Designing a minibinder against thioredoxin TrxC

The target is thioredoxin TrxC from Xanthomonadaceae.

Target sequence: MDAATTQLACPHCLAINRVPDARMGDDPVCGRCQQPLFTGLPVALTAANAEALLLKSEQPVIIDAWAGWCGPCRSFAPVFAAACQRLEPQFRFVKLDTEAESQLASQFRIQSLPTLIAWQGSRDGGHEVARSSGALPMPAFMQWIAQSYGLA

Starting binder sequence: SSSSLSRRISALILRIMSQRRNGRLDRDDLRDRIRALRRRAAKARSRASSKEDARRLRRFIFILALVMAVLETHDPEDEDAFARLMRRLARRL

Predicted starting complex, target first:
Amino acid sequence: MDAATTQLACPHCLAINRVPDARMGDDPVCGRCQQPLFTGLPVALTAANAEALLLKSEQPVIIDAWAGWCGPCRSFAPVFAAACQRLEPQFRFVKLDTEAESQLASQFRIQSLPTLIAWQGSRDGGHEVARSSGALPMPAFMQWIAQSYGLA
Amino acid sequence: SSSSLSRRISALILRIMSQRRNGRLDRDDLRDRIRALRRRAAKARSRASSKEDARRLRRFIFILALVMAVLETHDPEDEDAFARLMRRLARRL
Repeated sequence: MDAATTQLACPHCLAINRVPDARMGDDPVCGRCQQPLFTGLPVALTAANAEALLLKSEQPVIIDAWAGWCGPCRSFAPVFAAACQRLEPQFRFVKLDTEAESQLASQFRIQSLPTLIAWQGSRDGGHEVARSSGALPMPAFMQWIAQSYGLA
Repeated sequence: SSSSLSRRISALILRIMSQRRNGRLDRDDLRDRIRALRRRAAKARSRASSKEDARRLRRFIFILALVMAVLETHDPEDEDAFARLMRRLARRL
């Protein structure tokens, strides 16, 4: 029986990687570009990388939809970044700039900011599992993540 | 087995909650215990013979990630909220 692997798109070069499950905690690097697959920092979600990150990555993806004019978005950013650092590699954290990526924002039907989206990707496909309107303090944010994925 | 891991993770969560209540939280020891359980769960998942068992073991790995994140959080204003989260995580084991 072959060892189980997790399929992940590299956030830097978009190459598809298959990482053995036992090695996920060992700072895996991309086989193509050699950069870390997880840096502890959120990744910008764009039209160029959305297919790879959302439809070809076998992982939960937490999306923060924001804009520069949004005061609560700026206040939430440090909470999102801290959760990213603490919860990688089990969760991917991405930020959607709704002004720079208006077509993606429209496809997600973003109607208020910030909007948090819990996404579940697979090897070929993915789907939204939950969303929340508004910023959350860290305990509520962790609880929302846990509830969204059936962990609490 | 996944049942044995479930019991071990539950015991760990209870230990964390007890130590927080008593003000005697040994973070280094608890981090080591969490890491050991994550390695054990990942190894068991890579060898799982059924999709159901593999999904259960994956869930344990994600629960342990959240437990570690709660352990690393130091804000006393959030203690009641984190205690509630820990209890809910334990119920999913």

All structures and binding effects described here come from computation, and none from measurement.

1. Problem: The starting binder is the first template, the best design so far, on which replacements are made. Its third helix places I63 against target L151, while V70 grazes target M142. What do I63R and V70G do together? Solution: They are predicted to impair binding. R63 still meets L151, but G70 has no lasting contact, and binder D78, A81 and F82 leave target P139. Glycine may loosen the helix, and arginine may suit its nonpolar neighbor poorly. The template stays.

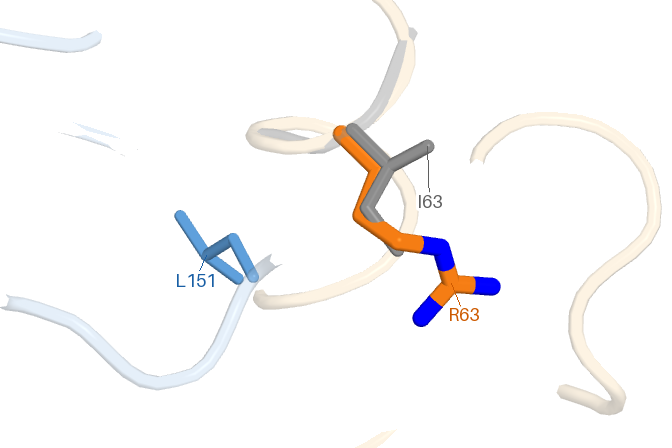
I63R beside target L151, with the old side chain gray, the new one orange and target residues blue. Dashes in these pictures mark polar contacts in a single prediction; the text goes by what most predictions agree on, which may be fewer bonds.

2. Problem: Binder S46, in the second helix, brushes target A4, and L89, in the fourth, rests on target L151. How does a variant with S46Q and L89M fare? Solution: Predicted binding is essentially unchanged, so the template stands. Q46 skims target A3, A4 and A22, and M89 only lightly touches target L151 and A152. Flexible, nonpolar methionine may be an adequate substitute for leucine.

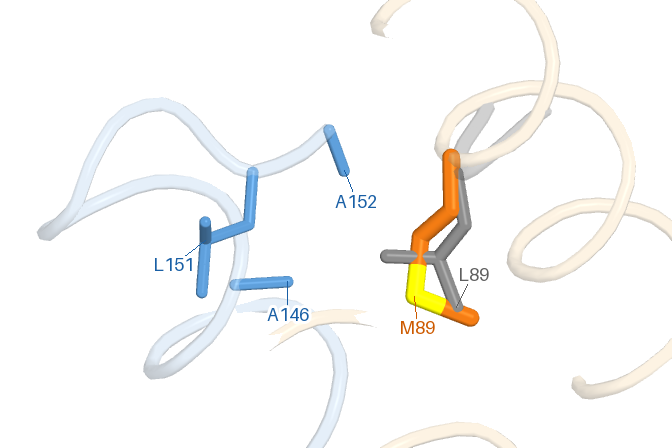
L89M with target A146, L151 and A152.

3. Problem: Binder V70 sits at the edge of target M142, and L89 lies against target L151. What follows from V70L with L89V? Solution: The modelled interaction gets much weaker, and the variant is dropped. L70 does reach M142, but V89 hardly meets L151, and binder L66 loses target L87. Valine is shorter than leucine and less suited to a helix, though the bulkier L70 could also disturb the fit.

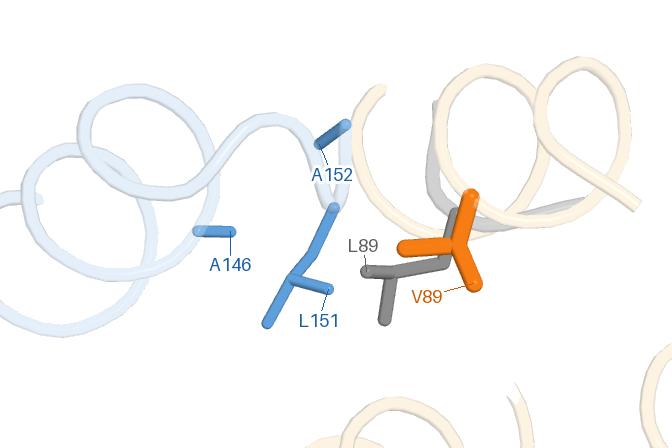
L89V with target A146, L151 and A152.

4. Problem: Binder R45 forms a salt bridge with target D21. R92, near the binder's end, hydrogen-bonds to the backbone of target G150 and leans on target L151 and A152. What is the effect of R45L and R92K? Solution: The pair is predicted to be harmless, without displacing the template. L45 touches D21, and K92 keeps L151 and A152 but lacks the hydrogen bond. Binder R58 now bridges to D21, which may compensate for the lost charge pair.

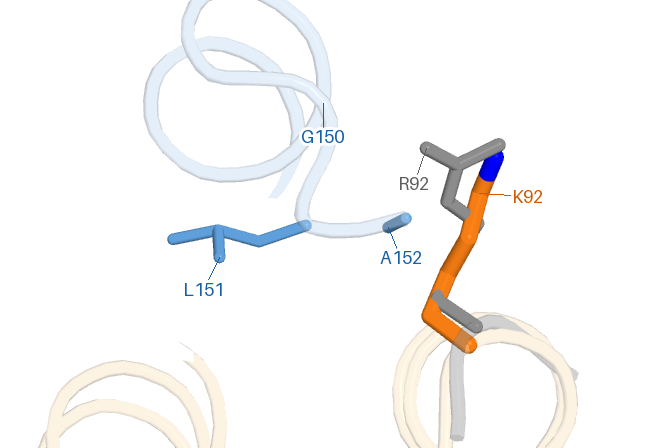
R92K with target G150, L151 and A152.

5. Problem: Binder S46 makes faint contact with target A4, while F82, in the fourth helix, covers target P139 and M142. What happens with S46Q and F82L? Solution: The predicted effect is strongly negative, and the template remains. The binder cannot be placed reliably on the target, so there are no contacts to explain the loss. S46Q was tolerated in variant 2, which suggests F82L or the particular combination, but neither is tested alone.

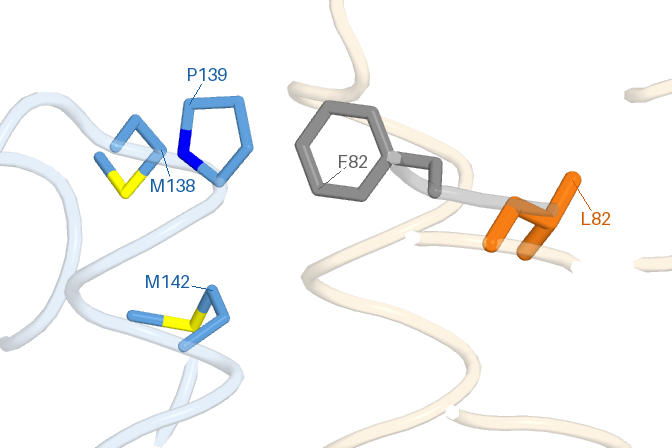
F82L with target M138, P139 and M142.

6. Problem: Binder R59 lies along target L151, and R88 along target A152. How does the design respond to R59Y and R88A? Solution: Predicted binding is sharply reduced, so neither is kept. Y59 holds on to L151, but A88 scarcely reaches A152. Binder F62 also loses target F91, and F82 loses target M142. The long arginines may help seat the helices around the target's tail, though their separate roles are unresolved.

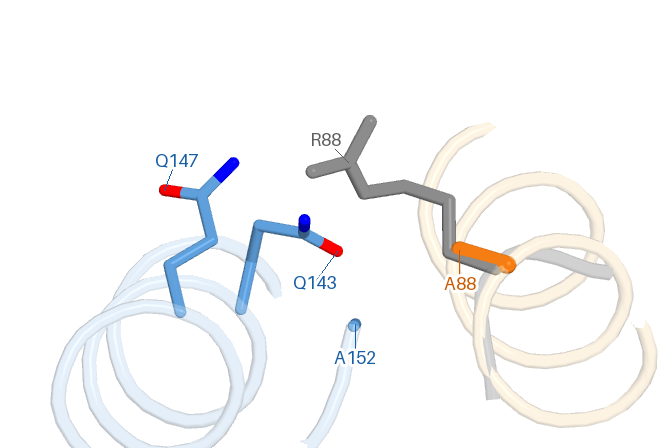
R88A with target Q143, Q147 and A152.

7. Problem: Binder S46 just reaches target A4, and A48, in the following loop, has no stable target contact. What comes of S46D and A48V? Solution: They are predicted to be very harmful and are discarded. No dependable binding arrangement emerges, leaving the cause unclear. A new charge or a branched side chain might disturb the binder where its helix ends.

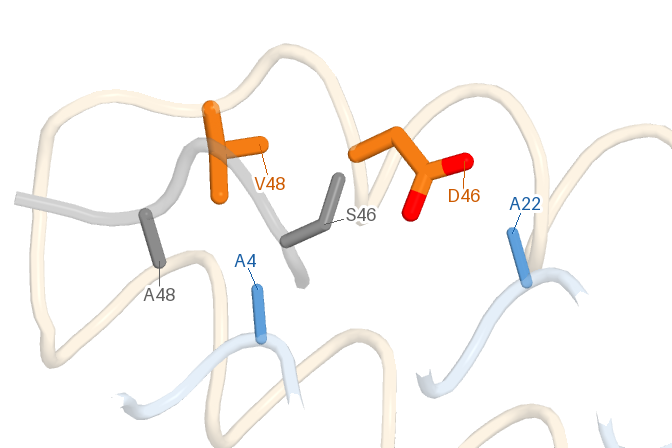
S46D and A48V with target A4 and A22.

8. Problem: Binder S49 is a loop residue with no regular target partner, whereas F82 sits on target P139 and M142. What do S49E and F82D, both acidic replacements, do? Solution: Predicted binding stays about the same, as does the template. E49 makes no lasting contact, and D82 only brushes P139. The aromatic ring thus seems dispensable, and losing it is unlikely to be the whole explanation for variant 5.

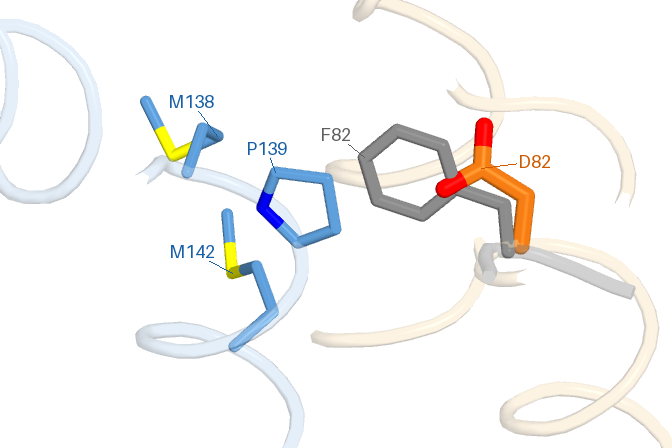
F82D with target M138, P139 and M142.

9. Problem: Binder T73, in the third helix, hydrogen-bonds to target R86, and L89 touches target L151. Where do T73I and L89W lead? Solution: This variant is predicted to impair binding and is set aside. I73 meets target M138 but cannot make the side-chain hydrogen bond. W89 trades L151 for target M142, A146 and A152 and a hydrogen bond to target Q143, while binder F82 and L85 lose M142. The large ring may displace useful packing, and the lost R86 bond may also matter.

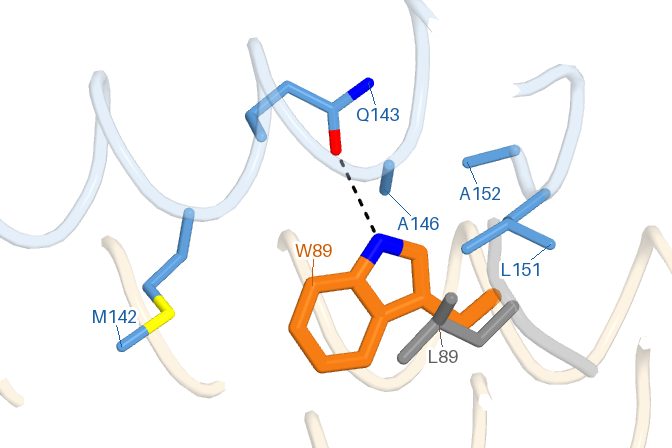
L89W with target M142, Q143, A146, L151 and A152.

10. Problem: Binder S49 stays clear of the target, and A81, in the fourth helix, rests against target P139. How do S49Q and A81T affect the complex? Solution: The modelled interaction gets weaker, leaving the template in place. Q49 finds no partner, T81 keeps P139, and binder F82 slips off target M142. These small shifts explain little, though threonine generally favors helices less than alanine does.

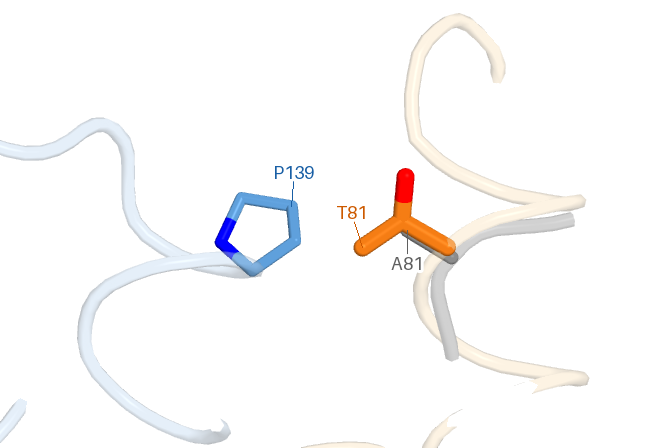
A81T with target P139.

11. Problem: Binder A11, in the first helix, has no persistent target contact. F62, in the third, nestles among target P60, Q90, F91 and L151. What results from A11R and F62L? Solution: They are predicted to improve binding, and this variant becomes the template. R11 remains off the interface, and L62 keeps the same partners. Binder R58 gains a hydrogen bond to target Q120, V70 settles on target M142 and T73 on target R86, while A81 and F82 disengage. The smaller leucine may let the third helix seat better, although A11R could contribute indirectly.

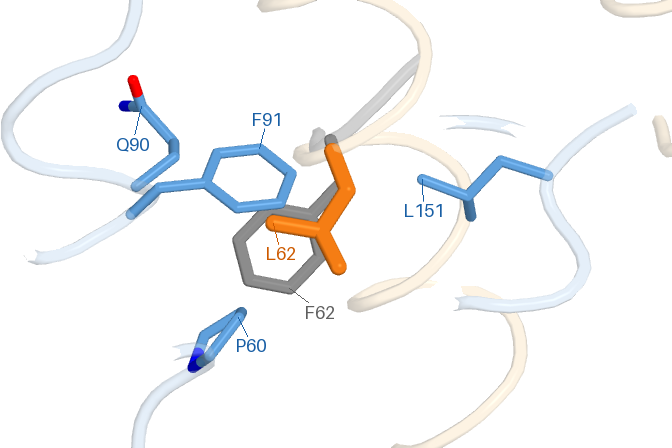
F62L with target P60, Q90, F91 and L151.

12. Problem: In this template, binder loop residue H74 touches target P139. R92 hydrogen-bonds to the backbone of target G150 and contacts target L151 and A152. What about H74S with R92K? Solution: The predicted effect is positive, and both carry forward into a new template. S74 has no steady contact, while K92 lies against G150, L151 and A152 without the hydrogen bond. Since R92K brought no gain alongside R45L, removing the histidine may be what helps, but the templates differ and the contacts do not settle it.

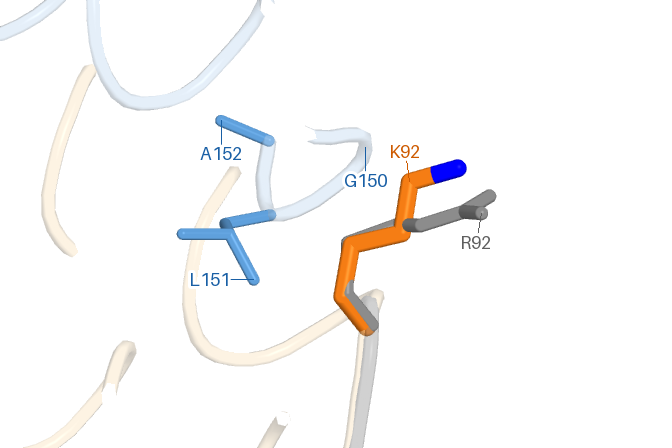
R92K with target G150, L151 and A152.

13. Problem: Binder D29, in the second helix, lies outside the interface, and A69, in the third, fits against target L87 and M142. How do D29E and A69V perform? Solution: Predicted binding is reduced, so the template is retained. E29 stays out of contact. V69 adds target R86 and M138, yet binder T73 loses those same residues and V70 loses M142. Valine may prop the helix away where alanine allows a close approach.

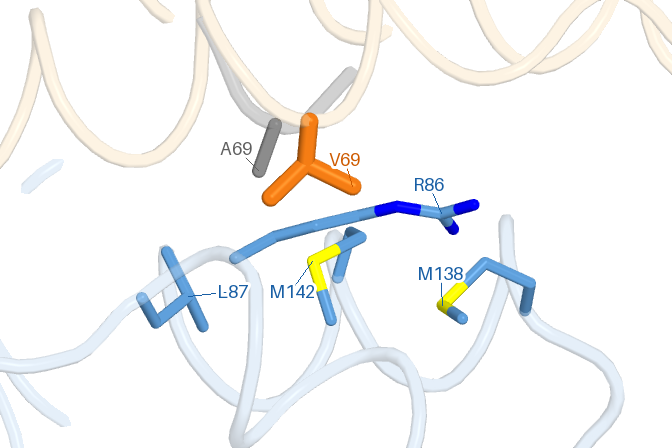
A69V with target R86, L87, M138 and M142.

14. Problem: Binder I63 contacts target L151, and T73 now rests on target R86 and M138. What is the outcome of I63R with T73H? Solution: The pair is predicted to impair binding severely and is not adopted. R63 keeps L151 and hydrogen-bonds to the backbone of target G150 and L151. However, H73 loses R86, binder V70 loses target M142, and K92 loses G150. As in variants 1 and 9, arginine at 63 or the loss of threonine at 73 may be costly, though neither is isolated.

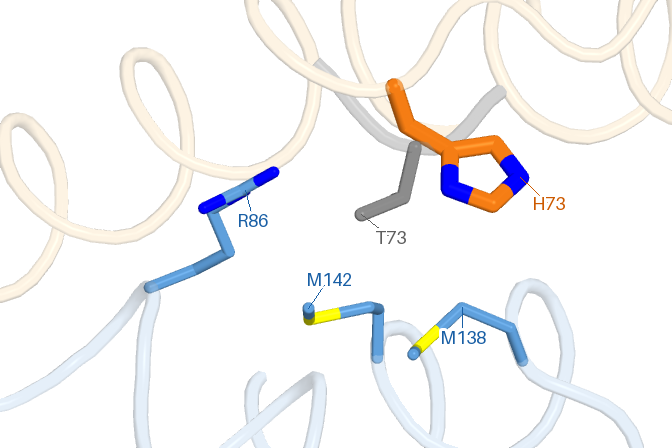
T73H with target R86, M138 and M142.

15. Problem: Binder L66, in the third helix, spans target L87, A146 and L151, while F82 no longer has a steady partner. What do L66I and F82L bring? Solution: Predicted binding is roughly unchanged, and the template holds. I66 keeps only A146, but L82 and binder D78 and A81 reach target P139, and T73 hydrogen-bonds to target R86. Gains and losses may cancel, and F82L appears tolerable in this setting.

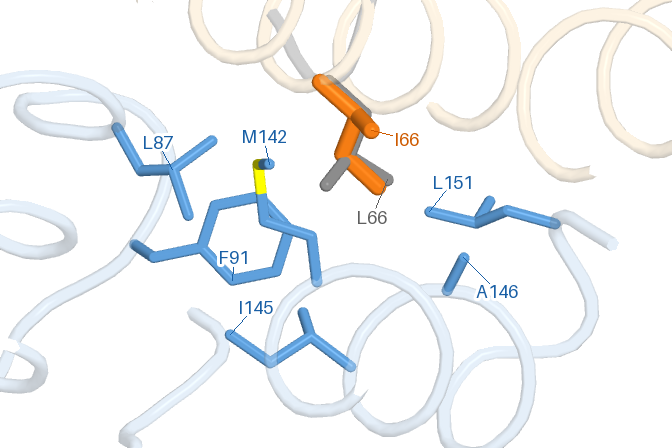
L66I with target L87, F91, M142, I145, A146 and L151.

The best design overall is variant 12, which carries A11R, F62L, H74S and R92K. It is predicted to bind better than the start, with a confidently modelled interface.

Final binder sequence: SSSSLSRRISRLILRIMSQRRNGRLDRDDLRDRIRALRRRAAKARSRASSKEDARRLRRFILILALVMAVLETSDPEDEDAFARLMRRLARKL

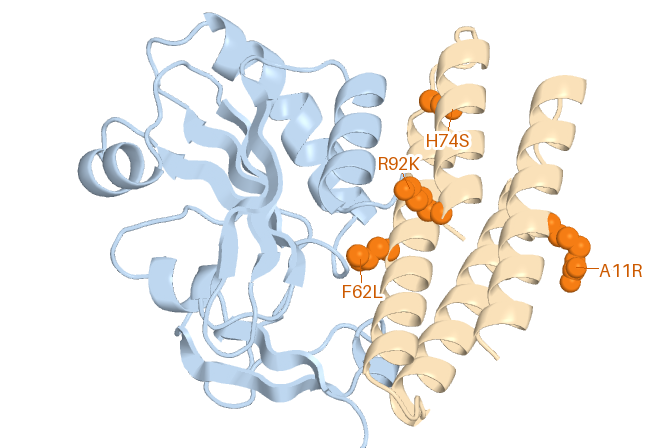
The final complex, with the target pale blue, the binder pale orange and side chains that differ from the start as orange spheres.

For this target, the predictions favor a mostly nonpolar face on the binder's third and fourth helices. Binder L62 fits among target P60, Q90, F91 and L151, with I63 and L66 also on L151. Small A65 meets target Q90, and A69 and V70 lie close to target M142. Compact, polar T73 joins E72 at target R86. On the fourth helix, L85 covers target M142 and Q143, and position 89 suits leucine or methionine. The long basic side chains of binder R59, R88 and K92 flank the target's tail, from G150 to A152. The salt bridge from binder R45 to target D21 persists but appears replaceable, as does the ring of binder F82.

Because replacements come in pairs, the warnings are tentative. The predictions disfavor variants with arginine at binder position 63, glycine or leucine at 70, larger residues at 69 or 73, valine or tryptophan at 89, or the loss of both R59 and R88. Extra contacts at one position count for little, it seems, when they pull neighboring residues off the target.